Designing a nanobody against 5-formyltetrahydrofolate cyclo-ligase

An aspartate, the only acidic residue in the site, sits on a strand of our target, 5-formyltetrahydrofolate cyclo-ligase. Around it lie hydrophobic side chains, proline-bearing loops and a lysine-rich helix. Every structure and verdict here comes from computation, and none has been checked by experiment.

The target: MKKFNSKEEIRNYIWQMLEENDIADFPRPCFGRIPNFIGSKQASEKIKKLYEFKQANCVFSAPDFVLKTIRKLVLKEGKVLAVALPHMTDFIEIREYRYIEEAVSIKGFTKFGKPLKTNIDLFVQGSVAVDLKGTRLGKGSGYGDQEWDYLLKIGLISDDTKVVTIVHSTQILDSFSYLAEPTDKKIDYIITEKDIIKI

The starting nanobody: QVQLQESGGGLVQPGGSLRLSCAASGSISNLLLMGWYRQTPGNQRELVATILENGMIFYADSLKGRFTISRENAENTVYLQMNSLKPEDTAIYYCKYILVNENDEIDEYWGQGTQVTVSS

Predicted structure:
Amino acid sequence: MKKFNSKEEIRNYIWQMLEENDIADFPRPCFGRIPNFIGSKQASEKIKKLYEFKQANCVFSAPDFVLKTIRKLVLKEGKVLAVALPHMTDFIEIREYRYIEEAVSIKGFTKFGKPLKTNIDLFVQGSVAVDLKGTRLGKGSGYGDQEWDYLLKIGLISDDTKVVTIVHSTQILDSFSYLAEPTDKKIDYIITEKDIIKI
Amino acid sequence: QVQLQESGGGLVQPGGSLRLSCAASGSISNLLLMGWYRQTPGNQRELVATILENGMIFYADSLKGRFTISRENAENTVYLQMNSLKPEDTAIYYCKYILVNENDEIDEYWGQGTQVTVSS
């Protein structure tokens, strides 16, 4: 059982492992990023089986490349796509159902988006690492936690809003919850190339 | 590579006004947004205002009505008009540009900052 001394040690371990095993996919190298991975499209398609996704009118997705297929699926299902602009607290909703491929790119967010006003029913974010207790580790920028806190403050999400992450199965580690802050938001569902895991 | 140069800071009396400007040099393509942030000692940089390529504007709630962001695309310049200045507006003001590169990823550029001091 590998034991880590810090969040950054975990990040470096995962980034190195994904690159050395050719699991990382475009954009590469994955260091400093929320990784995309071989099989991420297949993993993303599994979200359609999730009850909370089927029932959601509005789905939030972080702008990371690994979540691009999720953003496409939201629009293909006729749902509202909520996004945060990268590294920002500016929130946008997208209701473009014809030019979907363009609408889910970062450049497309400002072309097709409007200020976010719709309540978010499901929250999807990327991760560097996760564990089976629902501990999530991002790339260290802090933006994901800021996004959640802001949306909670303005009432567009609640503590009951479910959180989904998309990772490769090798990004699931033995528990590292001893490194978590009390205020860190826990994951409710982990979707991998193999499975959907409810926490 | 983009280089950002702020100007317009300085010392001002309470109730006064300043206009900050930020000029970008270098190749500007695929601009996503331009913005202003500020920082007091011991604190993180906080949003003041952003303006997106499509013209959408976002302000920090506490500053709404006193500050106005605007841009001039022909000169690659963003402005911050600051009115009714208060001592609590004293900070270093930074401009930021965000561009989208060919990999559909952001490139973030910061200026060096300009000091605004509102005397008490």

Numbering runs sequentially along each chain, without an antibody scheme. Replacements are always in the binder, and each mutant is built on and compared with the best design so far, the incumbent.

Problem. What happens with L32E and L33F in CDR1, plus V100Y in CDR3?

Solution. The mutant is a far poorer predicted binder, with no reliable docked structure. Binder Leu32 and Val100 both lay against target Ile106, so added charge or bulk may be unwelcome there.

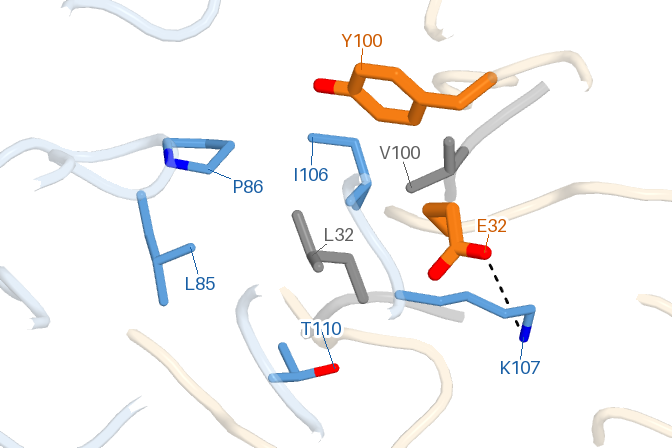
L32E and V100Y near target Ile106, Lys107 and Thr110, with old side chains gray, new ones orange and target residues blue. Throughout, dashed lines are the polar contacts of just the one model drawn; only those that persist from model to model count as bonds in the text.

Problem. How do T50A in CDR2 and N103E and E105S in CDR3 fare?

Solution. They are predicted to be deleterious. Binder Ala50 cannot keep threonine's hydrogen bond to target Asp90, and binder Ser105 gives up the salt bridge to target Arg33. Either loss could matter, whereas binder Glu103 still meets target Phe26.

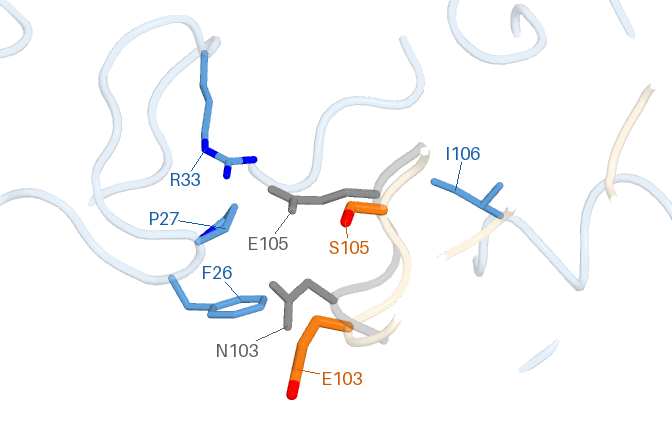
E105S and N103E near target Phe26, Pro27 and Arg33.

Problem. What about one replacement per loop: L32T, F58S and I98Y?

Solution. The modelled interface improves, and this mutant becomes the incumbent. Binder Ser58 hydrogen-bonds to target Asp90, plausibly suiting a carboxylate better than the phenyl ring did. Binder Tyr98 reaches target Thr89, Thr32 trades target Ile106 for Lys107, and the binder's unchanged Glu53 gains a salt bridge to that lysine. The credit cannot be divided.

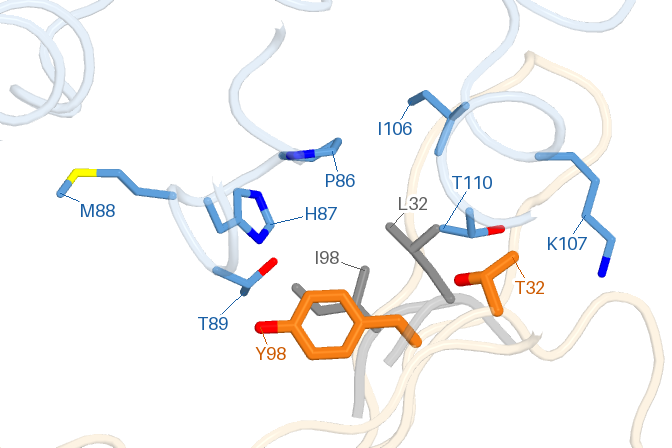
L32T and I98Y with target Thr89, Ile106, Lys107 and Thr110.

Problem. Where do L33M in CDR1 and Y98I and D107S in CDR3 lead?

Solution. Together they are predicted to be neutral, so the incumbent stays. Binder Met33 and Ile98 settle against target Met88, while Ser107, like the aspartate before it, finds no lasting partner. New hydrogen bonds elsewhere may offset the loss of binder Glu53's salt bridge.

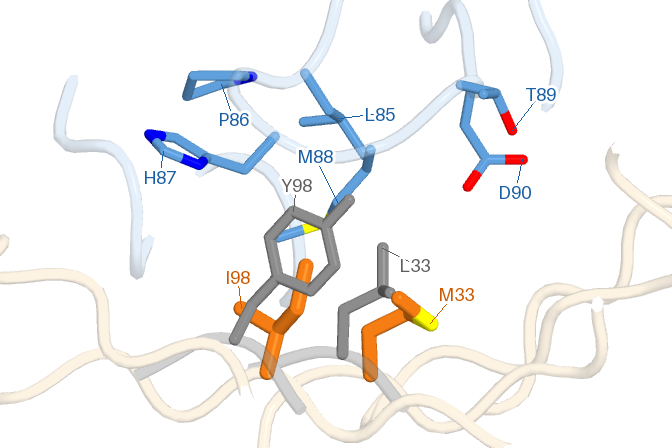
Y98I and L33M beside target Met88 and Thr89.

Problem. What follows from L31Y in CDR1 and E105L in CDR3?

Solution. A poorer predicted binder results. Binder Leu105 rests on target Phe26 and Pro27 but cannot pair with the charge of Arg33. Binder position 31 also loses its backbone hydrogen bond to target Lys107, so either replacement may be responsible.

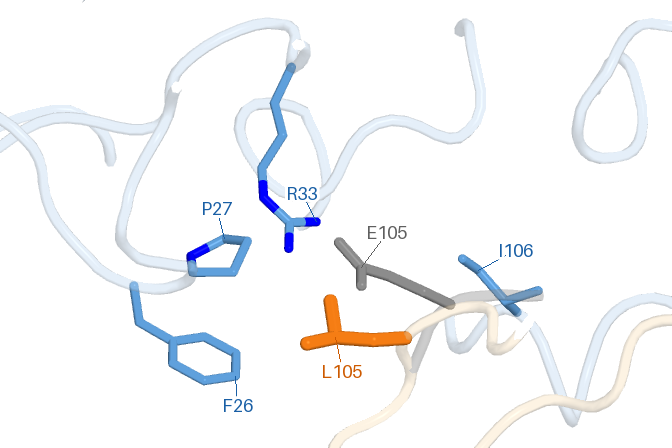
E105L among target Phe26, Pro27 and Arg33.

Problem. Suppose we make N30T in CDR1 and M56I in CDR2?

Solution. The modelled interface deteriorates. Binder Thr30 gains contact with target Lys107, but Ile56 keeps only target Lys114 and Pro115, losing Ile92. A branched side chain probably lacks methionine's reach, and nearby hydrogen bonds disappear too.

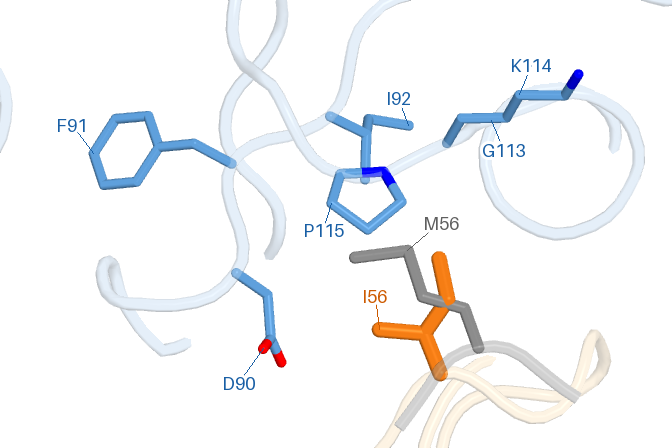
M56I facing target Ile92, Lys114 and Pro115.

Problem. What do N54L and S58A do in and around CDR2?

Solution. They are predicted to be very harmful, and no trustworthy complex emerges. Binder Asn54 hydrogen-bonded to the target backbone at Thr110, Lys111 and Gly113, apparently capping the helix end, and binder Ser58 bonded to target Asp90. Neither new side chain can do such work.

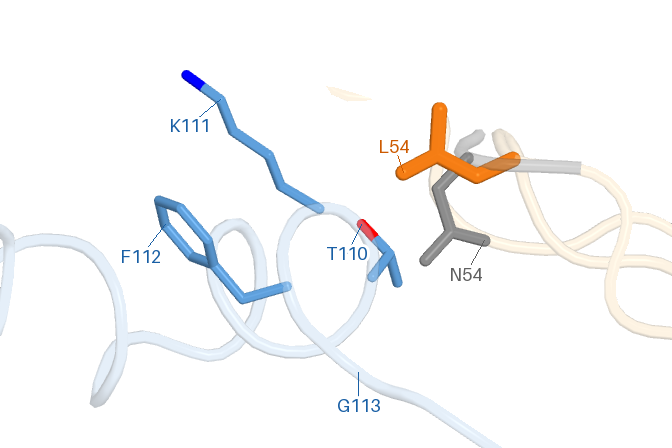
N54L beside target Thr110, Lys111 and Gly113.

Problem. How does L33M in CDR1 fare with M56D in CDR2?

Solution. This is a much poorer predicted binder. Binder Met33 touches target Leu85, and Asp56 forms a salt bridge with target Lys114 but abandons the packing against Ile92 and Pro115. An ion pair seems poor payment for that hydrophobic contact.

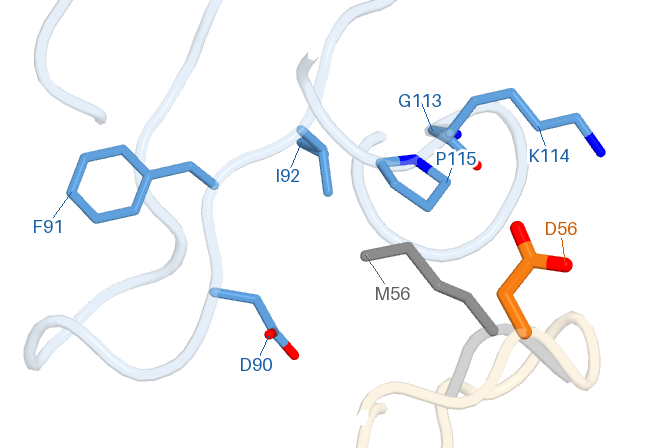
M56D with target Ile92, Lys114 and Pro115.

Problem. And if L33M comes with I106V in CDR3?

Solution. The pair is predicted to be beneficial, and both are carried forward. Binder Met33 now leans on target Thr89, which leucine only grazed. Binder Val106, though smaller, keeps isoleucine's contacts with target Pro86 and Ile106. These modest shifts do not clearly explain the gain.

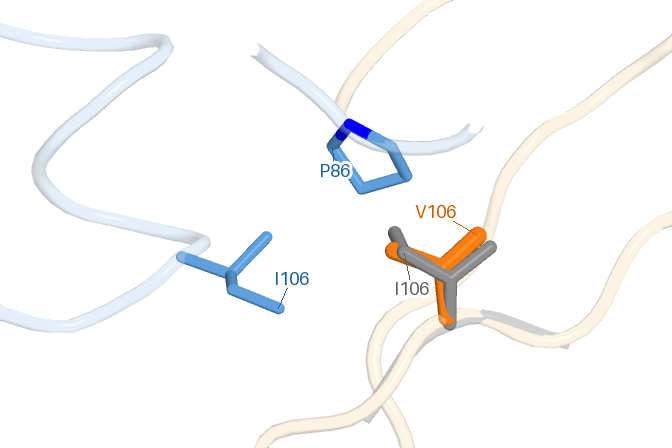
I106V against target Pro86 and Ile106.

Problem. What is the effect of T50Y in CDR2 with Y98N and D104N in CDR3?

Solution. It is predicted to be deleterious. Binder Tyr50 keeps the hydrogen bond to target Asp90 and adds packing, but Asn98 leaves target Thr89. Binder Asn104, now uncharged, loses aspartate's hydrogen bond to the backbone of target Ile106. The losses presumably outweigh the gain.

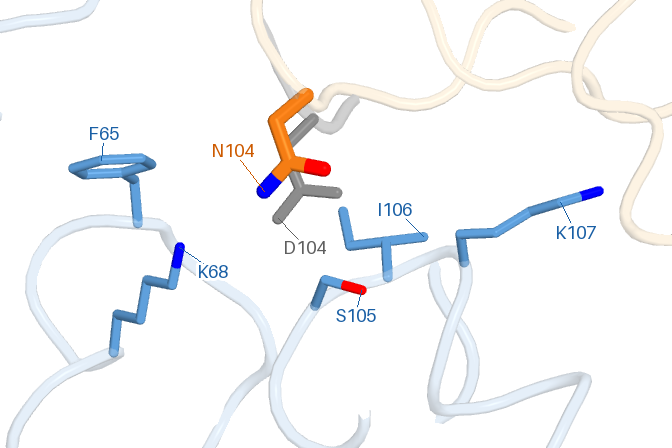
D104N near target Phe65, Lys68 and Ile106.

Problem. Consider T50K in CDR2 and D104P in CDR3: what changes?

Solution. The modelled interface deteriorates sharply. Binder Lys50 forms a salt bridge with target Asp90, but binder Ser58 loses its bond there. Binder Pro104 meets target Phe26 and Phe65 and has no side-chain acceptor for the Ile106 backbone. Again, a new salt bridge guarantees nothing.

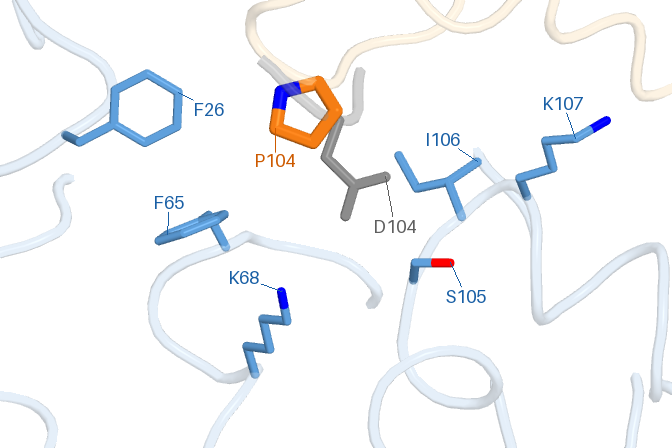
D104P near target Phe26, Phe65 and Ile106.

Problem. What of L52S in CDR2 with D104H in CDR3?

Solution. They are predicted to be severely harmful, leaving no dependable binding mode. Binder Leu52 spanned target Leu85 and Thr110, a gap serine is probably too small to fill. Histidine may also fit badly where binder Asp104 met the target backbone.

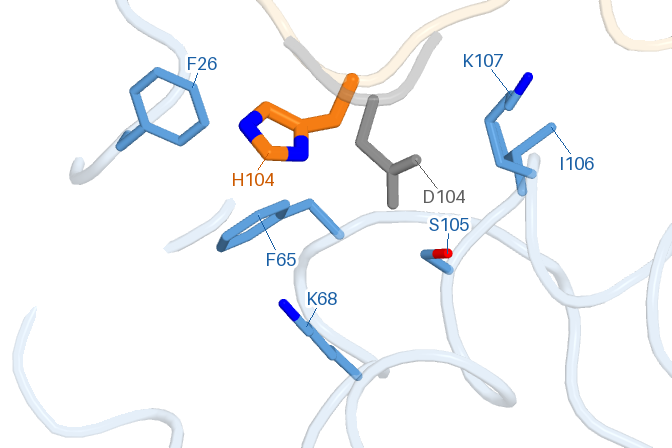
D104H near target Ser105, Ile106 and Lys107.

Problem. How do L31Q in CDR1 and V100E and D104Q in CDR3 compare?

Solution. They are predicted to be harmless, with no gain, and the incumbent remains. Binder Gln31 preserves the backbone bond to target Lys107. Binder Gln104 leaves target Ile106 to hydrogen-bond with Lys68, while binder Glu100 bonds to the backbone of target Lys107, perhaps taking over the aspartate's role.

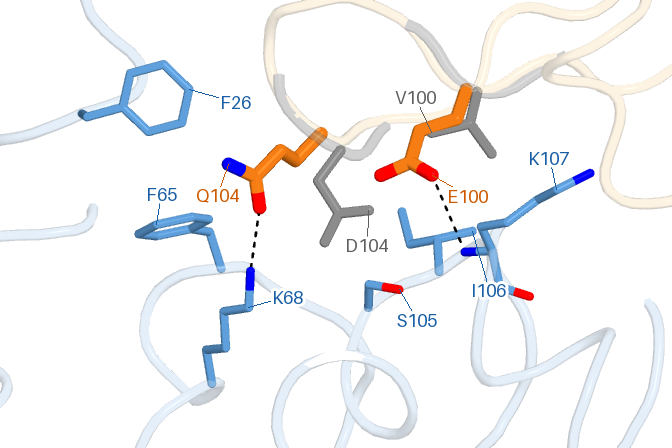
D104Q and V100E with target Lys68, Ile106 and Lys107.

Problem. What comes of T32A in CDR1 and I57K in CDR2?

Solution. The mutant is a better predicted binder and takes over as incumbent. Binder Ala32 only brushes target Thr110, where threonine packed on both Thr110 and Lys107. Binder position 57 has no persistent target contact before or after. The contacts do not account for this result.

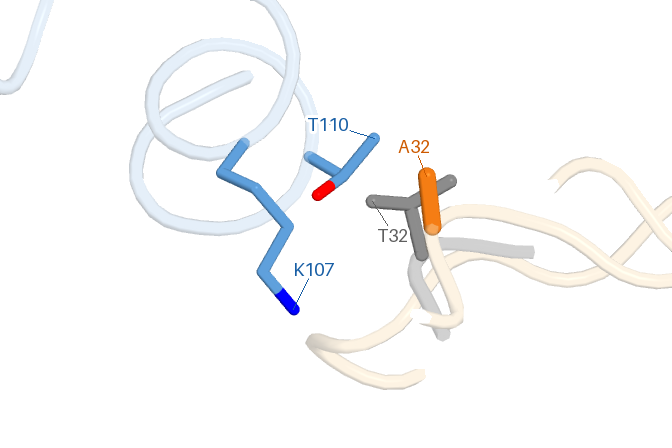
T32A beside target Lys107 and Thr110.

Problem. Take E53I and S58F in CDR2, with E102D in CDR3: what then?

Solution. The modelled interface deteriorates. Binder Ile53 packs against target Thr110 but forfeits glutamate's hydrogen bond there and its salt bridge to Lys107. Binder Phe58 touches target Asp90 without hydrogen bonding, and binder position 102 remains peripheral. The lost polar bonds are the likely cost.

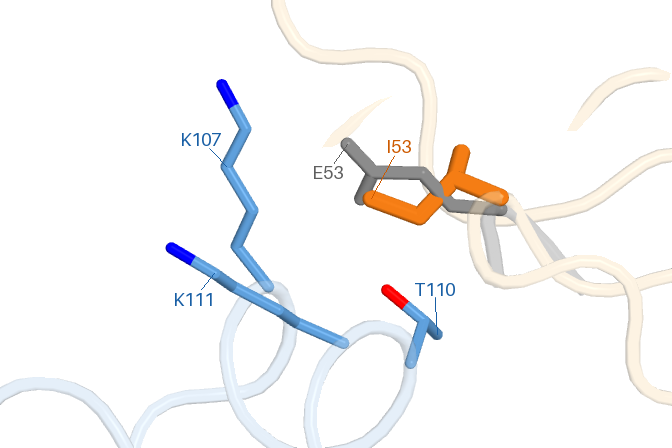
E53I near target Lys107 and Thr110.

Problem. How do T50Y and N54T behave together in CDR2?

Solution. They are predicted to be strongly deleterious. Binder Tyr50 bonds to target Asp90 and packs on Leu85 and Thr89. Binder Thr54 still touches target Lys111 but makes none of asparagine's backbone hydrogen bonds, suggesting that polarity without the right geometry is insufficient.

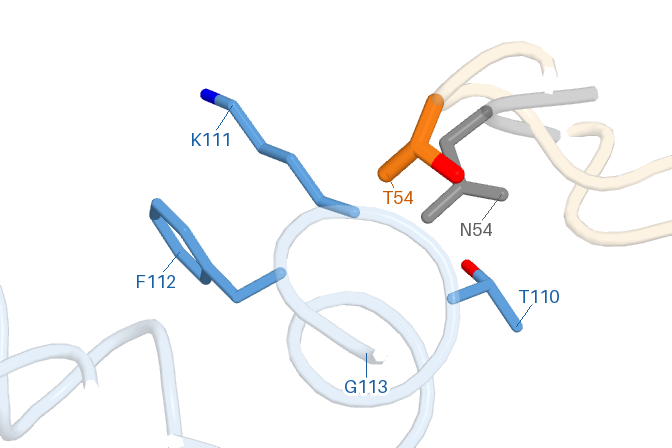
N54T alongside target Thr110, Lys111 and Gly113.

Problem. What if E53S accompanies S58F in CDR2?

Solution. We get a poorer predicted binder. Binder Ser53 retains the hydrogen bond to target Thr110 but not the salt bridge. Binder Phe58 again makes no hydrogen bond to target Asp90, and it meets Ile92 as binder Met56 loses that contact, hinting at crowding.

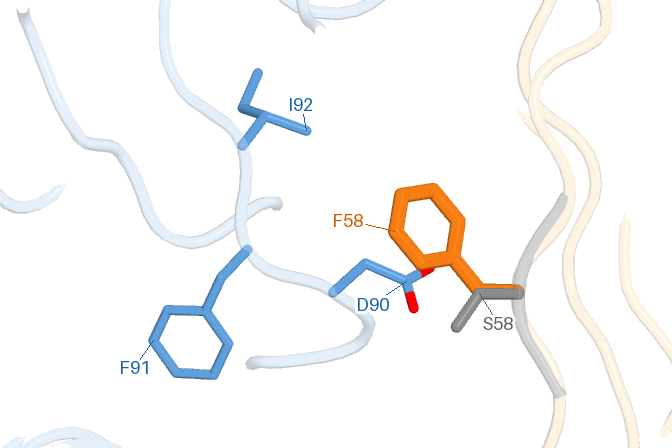
S58F against target Asp90 and Ile92.

Problem. Where do N54Y and S58T in CDR2 leave us?

Solution. They are predicted to be harmful. Binder Thr58 preserves the hydrogen bond to target Asp90, whereas Tyr54 merely rests on target Lys111 and loses the backbone bonds. That points to position 54, although it never changes alone.

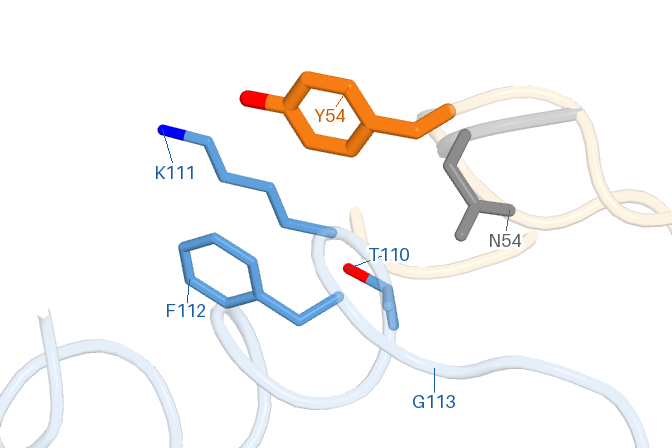
N54Y beside target Thr110, Lys111 and Gly113.

The best design overall carries L32A, L33M, I57K, F58S, I98Y and I106V. It is a far better predicted binder than the start, though confidence in its modelled interface is only moderate.

Its sequence: QVQLQESGGGLVQPGGSLRLSCAASGSISNLAMMGWYRQTPGNQRELVATILENGMKSYADSLKGRFTISRENAENTVYLQMNSLKPEDTAIYYCKYYLVNENDEVDEYWGQGTQVTVSS

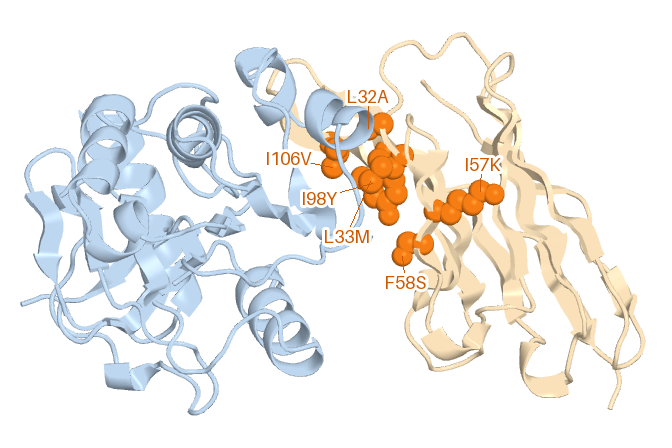
The whole final complex, target pale blue and binder pale orange, with side chains that differ from the start as orange spheres.

What does this target want? Since replacements always come in groups, each preference is an inference. In CDR2, the predictions favor asparagine at binder position 54 for the backbone around target Thr110, glutamate at 53 for target Lys107, and a small hydroxyl side chain at 58 for target Asp90. Hydrophobic packing comes from binder Leu52 on target Leu85 and from Met56 reaching target Ile92 and Pro115.

In CDR3, they favor glutamate at binder position 105 for target Arg33, valine at 106 for target Pro86, and an acceptor for the target backbone at Ile106 or Lys107, supplied by binder Asp104 or perhaps Glu100. A small residue at binder position 32, with Met33 and Tyr98 against the target strand, completes the favored design. The predictions argue against shortening the hydrophobic side chains at binder positions 52 and 56, putting a ring at 58, or giving up backbone hydrogen bonds for packing alone.